Researcher: The target is the DUF1508 domain-containing protein of Stenotrophomonas maltophilia.

Target sequence: MYFEVYRTSGWMGFVPFGKKWRWRLKSIDGTTLMQSNETFDDRSGCLSMITLLQSNRCHVVDADAGRVMRREGTEWVDAGNAESLLTASR

Starting binder: GKPFLRLVEKALKKVPELPENKKKKLLRIAEKADESEDPVIQKAKQILSNFLSAAQKIKSPKNKAEVIGVLASFIDNLDDYLKYLAANQ

Modeller: All structures and effects here are predicted rather than measured, and real binding may differ.

Researcher: Does N77L leave the binder better or worse than the starting design, our reference?

Modeller: Worse, by prediction. In binder helix 4, Asn77 hydrogen-bonds to the backbone of target Leu52 and Gln54. Leucine's side chain cannot do that, which may explain why the mutant has no reliable placement.

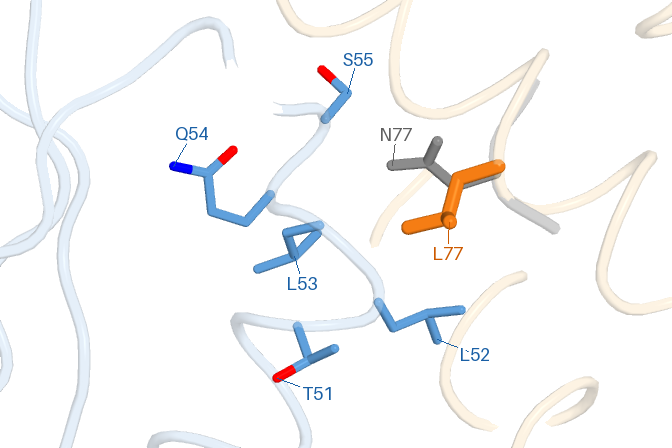
N77L near target Leu52 and Gln54, with the old side chain gray, the new one orange and target residues blue. Only one of the repeated predictions is pictured each time, with dashes for its possible hydrogen bonds; some don't hold up in repeat predictions, and the text doesn't count them.

Researcher: If we introduce V70T, F74A and N77S, should we expect improvement?

Modeller: No, expect no meaningful change, so the reference stays. Along helix 4, Thr70 keeps valine's contacts with target Met1, Phe3 and Leu25. Ala74 retains target Leu53 but loses Leu52, while Ser77 still bonds to the target's Gln54 backbone. Smaller side chains seem tolerable in this combination.

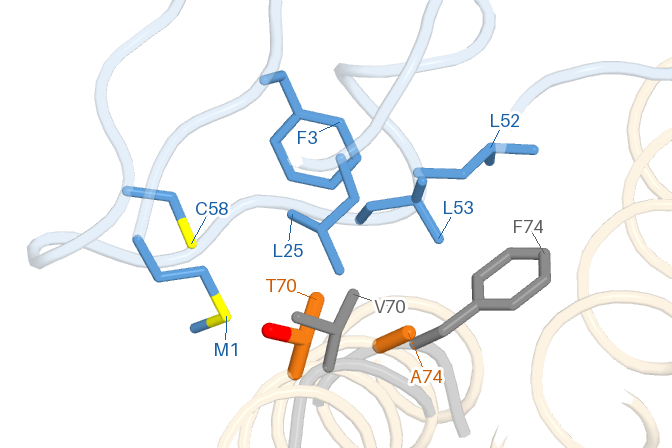
V70T and F74A near target Met1, Phe3, Leu25, Leu52 and Leu53.

Researcher: Suppose we make F51A and F74W. What happens to binding?

Modeller: It probably weakens. Phe51, in binder helix 3, rests on target Met34 and Leu53, and Phe74 on target Leu52 and Leu53. The mutant's position is uncertain; either a cavity from alanine or crowding from tryptophan could be responsible.

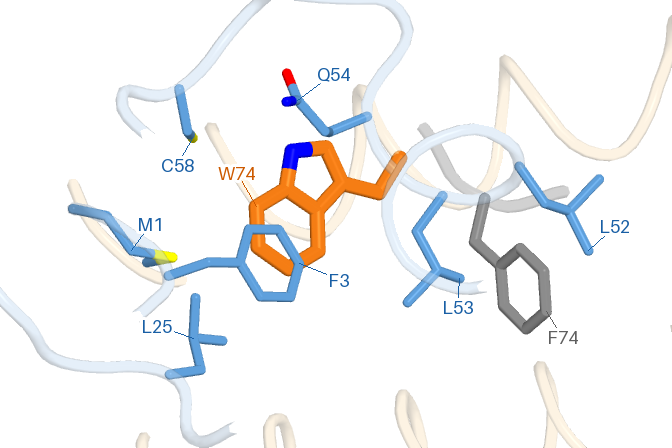
F74W near target Leu52 and Leu53.

Researcher: Are I47M and E66D better or worse than the reference?

Modeller: Better in the prediction, and this mutant becomes the reference. In helix 3, Met47 covers target Trp23, Met49 and Leu53, as isoleucine does. In helix 4, Asp66 stays against target Met1 but loses glutamate's hydrogen bond to target Ser27. These contacts don't explain the gain.

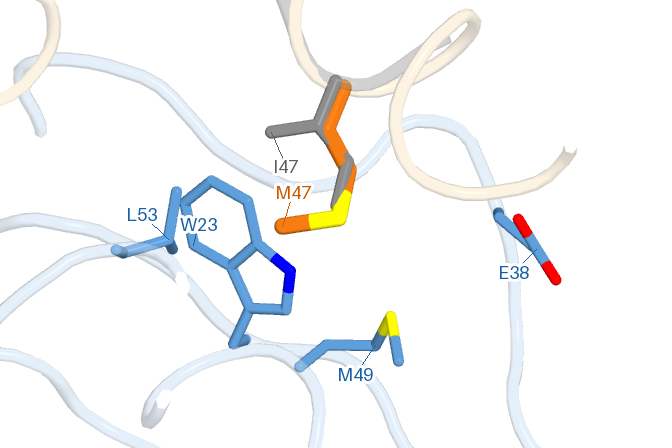
I47M near target Trp23, Met49 and Leu53.

Researcher: Should F51I, N63W and D66I improve it?

Modeller: No, expect a steep decline, with no dependable binding arrangement. The edits replace the ring lying on target Trp23, Met34 and Leu53, and two polar helix 4 residues touching target Leu33 and Met1. Any of them could be at fault.

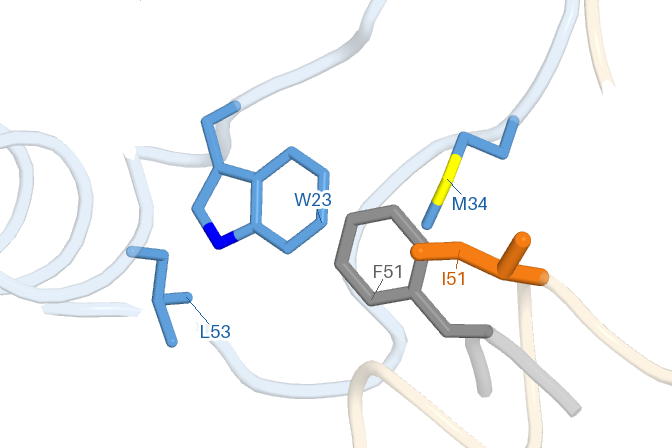
F51I near target Trp23, Met34 and Leu53.

Researcher: What would M47Y, N50Y and F51Y do?

Modeller: Binding would probably weaken, and the model cannot place this mutant confidently. In the reference, Asn50 touches target Met34 and bonds to the target's Gln35 backbone, between the largely hydrophobic contacts of binder Met47 and Phe51. Three tyrosines may overcrowd this face of helix 3.

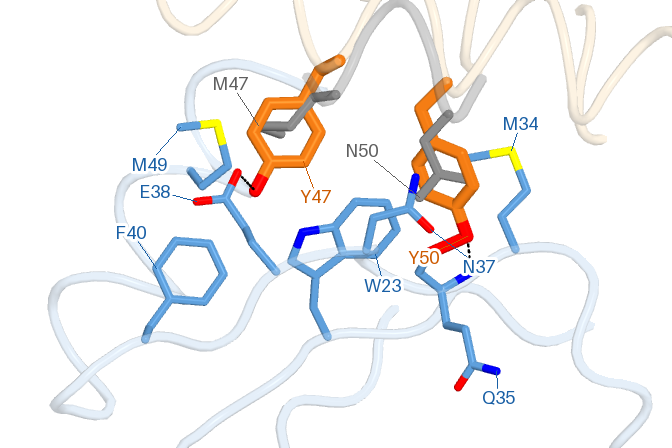
M47Y and N50Y near target Trp23, Met34, Gln35 and Met49.

Researcher: Is A54V better or worse?

Modeller: Neither; predicted binding is about equal, so Ala54 stays. Both side chains reach from helix 3 to target Met34, and valine's extra carbons find no new partner.

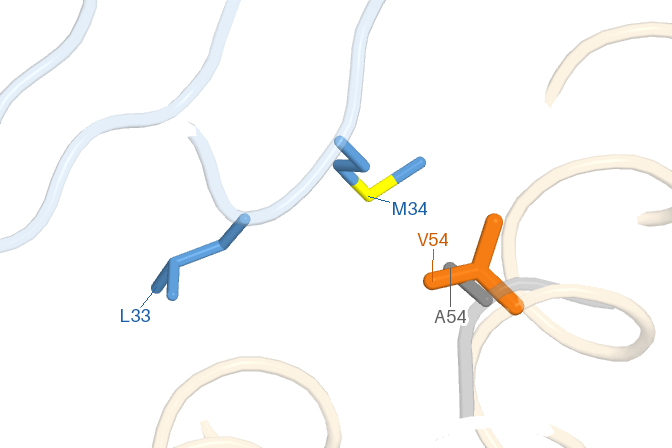
A54V near target Leu33 and Met34.

Researcher: With V70L, S73E and N77Q, should we expect improvement?

Modeller: Yes, improvement is expected, and all three carry forward. In helix 4, Glu73 replaces serine's bond to the target's Leu53 backbone with a salt bridge to Arg57, in a target loop. Gln77 moves the backbone bond from target Leu52 to Gln54, and Leu70 keeps target Met1 but loses Leu25. The charge pair is a plausible contributor, though its effect isn't isolated.

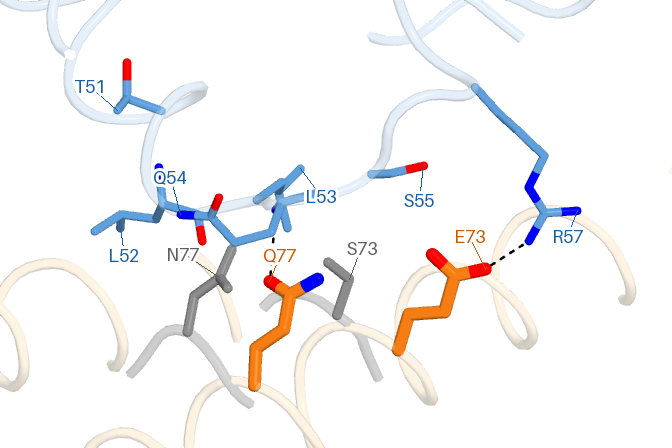
N77Q and S73E near target Leu52, Gln54 and Arg57.

Researcher: Suppose we introduce N50W, A54F and Q77L.

Modeller: Binding probably weakens. Trp50 keeps asparagine's hydrogen bond to target Asn37 and spreads onto target Ser36 and Met49, while Phe54 adds target Gln35. However, Leu77 loses the backbone bond, and binder Ile58 leaves target Leu33. Broader contact need not mean a better fit.

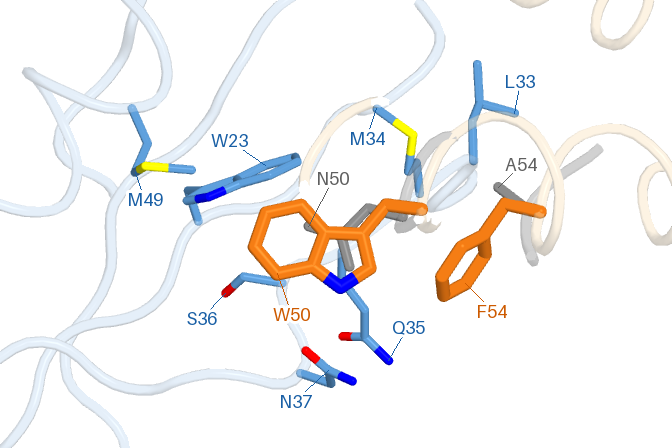
N50W and A54F near target Trp23, Met34, Gln35 and Asn37.

Researcher: Does M47T make it better or worse?

Modeller: Better, by prediction, giving a new reference. Threonine keeps methionine's contacts with target Trp23 and Met49. Elsewhere, some packing is lost, but binder Asn50 regains the target's Gln35 backbone and binder Glu73 meets target Gln54. The shorter side chain may let the helices settle differently.

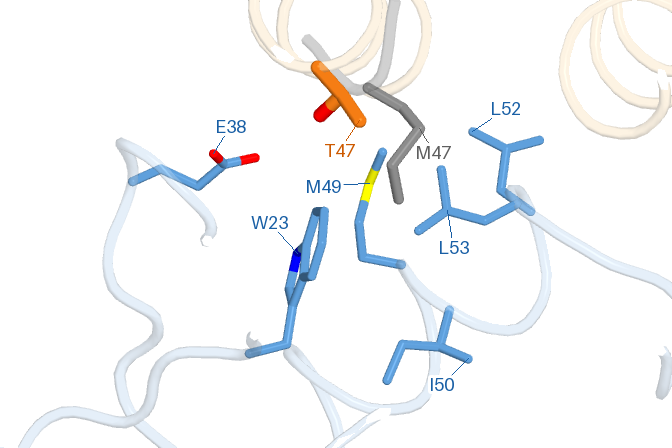
M47T near target Trp23 and Met49.

Researcher: Should A44R, D66N and E73Q bring improvement?

Modeller: No, expect a large decline. Arg44, in helix 3, only grazes the target, like alanine, and Asn66 still touches target Met1. Gln73 loses both the salt bridge to target Arg57 and a bond to the target's Ser55 backbone, and binder Gln77 loses its backbone bonds. All three edits make the binder more positive, which may be unwelcome with Arg57 at the interface.

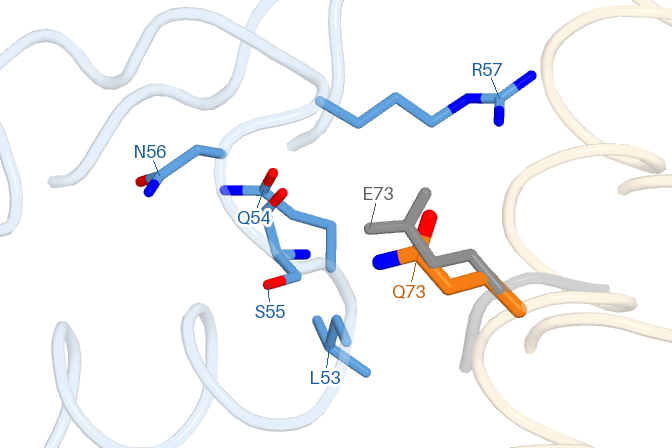
E73Q near target Gln54, Ser55 and Arg57.

Researcher: What happens with N63D, V67M and Q77N?

Modeller: Binding likely improves, and this becomes the reference. Asp63 keeps target Leu33 and adds a hydrogen bond to target Ser27. Met67, also in helix 4, trades valine's contact with target Leu33 for Met1, Leu25 and Met34; its flexible chain seems suited to that hydrophobic surface. Asn77 bonds to the backbone of target Leu52 instead of Thr51 and Gln54. The credit can't be divided.

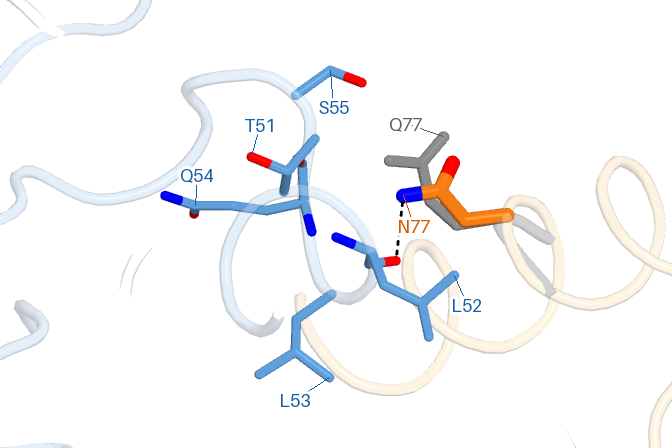
Q77N near target Thr51, Leu52 and Gln54.

Researcher: Are D63N, L70W and N77M better or worse?

Modeller: Far worse in the prediction, with no trustworthy placement. The edits alter the residues bonding to target Ser27 and Leu52, and put a large ring where leucine fits among target Met1, Phe3, Leu25 and Arg57. Crowding or lost hydrogen bonds could explain it.

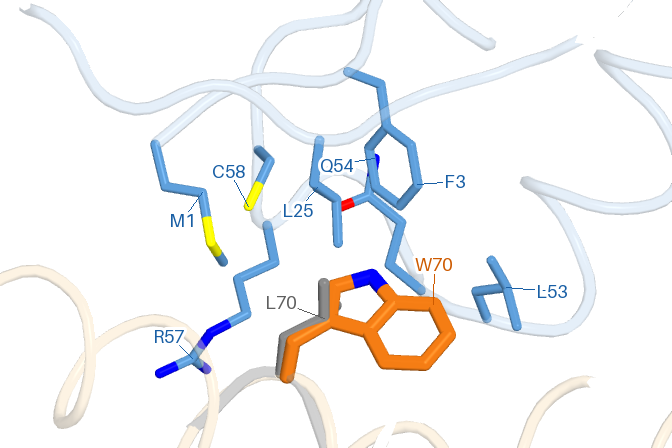
L70W, laid onto the reference's pose, near target Met1, Phe3, Leu25 and Arg57.

Researcher: Should we expect a gain from N50L, M67I and N77V?

Modeller: No, expect a sharp decline. Leu50 gains target Trp23 but loses the bond to target Asn37, Ile67 no longer reaches target Met34, and Val77 merely brushes target Leu52. Hydrophobic contact appears to be a poor substitute for the two asparagines' hydrogen bonds.

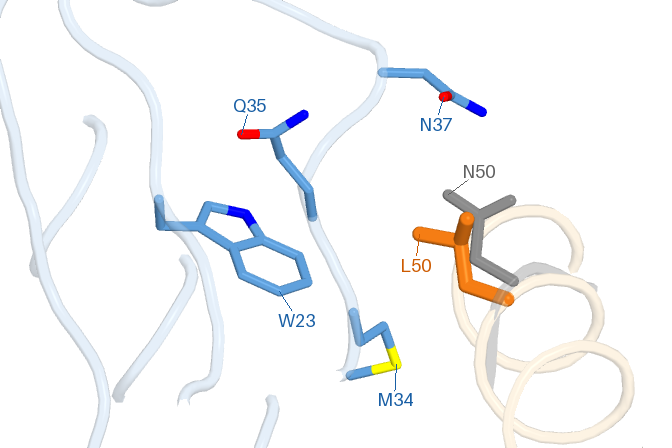
N50L near target Trp23, Met34 and Asn37.

Researcher: Suppose we make T47I, F74Q and L78I.

Modeller: Binding probably weakens greatly. Ile47 touches target Leu53 instead of Trp23 and Met49. In helix 4, both Gln74 and Ile78 lose target Leu52, so uncovering that helical leucine may contribute.

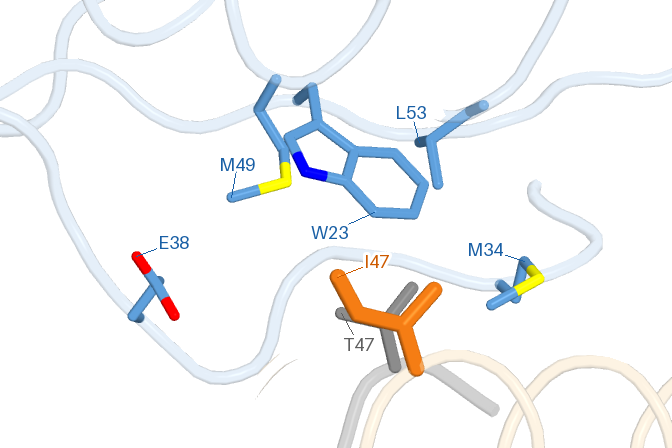
T47I near target Trp23, Met49 and Leu53.

Researcher: Do L70I, E73K and N77R leave it better or worse?

Modeller: Much worse, as modelled. Ile70 swaps target Arg57 for Leu53, and Arg77 keeps the backbone bond. Lys73 loses glutamate's salt bridge and hydrogen bond, though binder Asp66 now pairs with target Arg57. Added positive charge near that arginine is again a suspect.

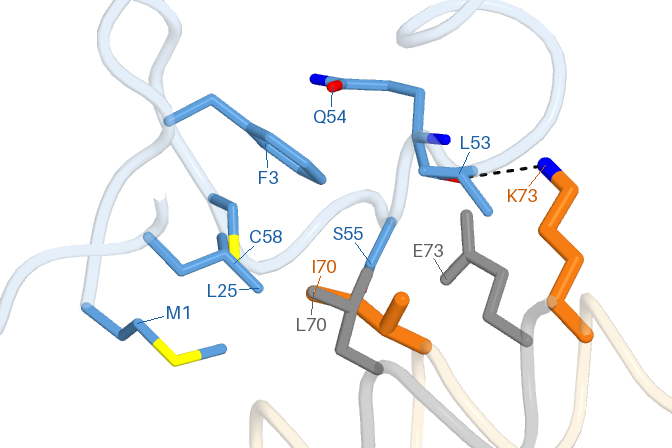
L70I and E73K near target Met1, Phe3, Leu25 and Gln54.

Researcher: Should A54M, G69Q and F74V improve it?

Modeller: No, expect a decline. Met54 adds target Leu33, and helix 4's Gln69, like glycine, hardly meets target Arg57. Val74 loses target Leu52, but so does alanine in a mutant predicted to hold level, so that loss is no clear explanation.

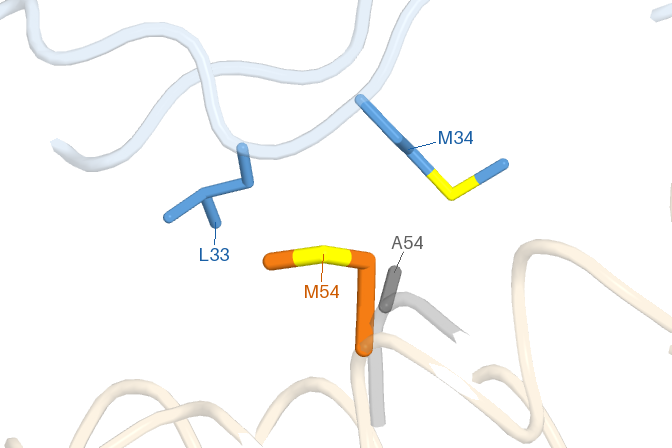
A54M near target Leu33 and Met34.

Researcher: What would M67F and L70V do?

Modeller: Probably little at all, so the reference stays. Phe67 adds target Leu33 to methionine's contacts, while Val70 keeps only target Phe3, so the larger residue may offset the smaller. Binder Glu73's salt bridge also disappears, suggesting it isn't indispensable.

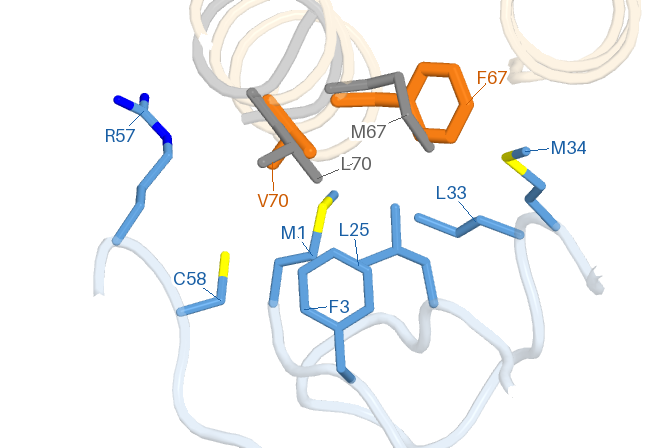
L70V and M67F near target Met1, Phe3, Leu25, Leu33 and Met34.

Researcher: Which design is best overall?

Modeller: The reference carrying I47T, N63D, E66D, V67M, V70L and S73E relative to the start. It is predicted to bind far better, with a confidently modelled interface.

Final binder: GKPFLRLVEKALKKVPELPENKKKKLLRIAEKADESEDPVIQKAKQTLSNFLSAAQKIKSPKDKADMIGLLAEFIDNLDDYLKYLAANQ

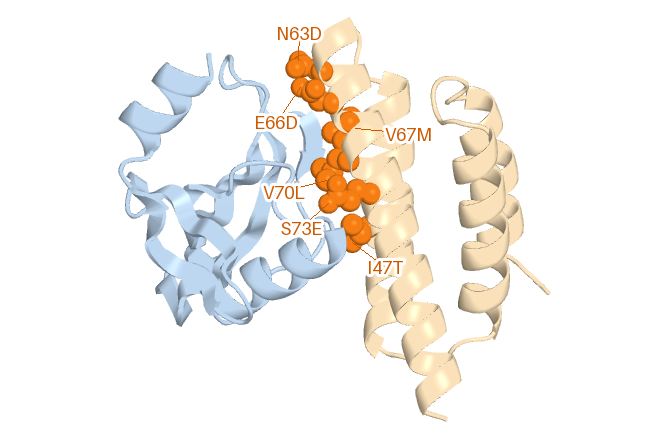
The final complex, with the target pale blue, the binder pale orange and side chains that differ from the start as orange spheres.

Researcher: What does this target want from a binder?

Modeller: The predictions favor a hydrophobic center on binder helices 3 and 4. Phe51, Met67 and Leu70 together cover the target's Met1 and its strand residues Phe3, Leu25 and Met34, while Phe51, Phe74 and Leu78 cover its helical Leu52 and Leu53. Small side chains suit two binder positions: threonine at 47, against target Trp23 and Met49, and alanine or valine at 54, against target Met34.

Around that center, they favor polar partners: binder Asn50 for target Asn37, binder Asp63 for target Ser27, binder Glu73 for target Arg57, and asparagine or glutamine at 77 for the target's backbone. Binder Asp66 sits against target Met1.

They disfavor leucine at 77 and, on the evidence of combined edits only, replacing Phe51, making 50 hydrophobic, putting tryptophan at 70 or 74, and adding positive charge near target Arg57.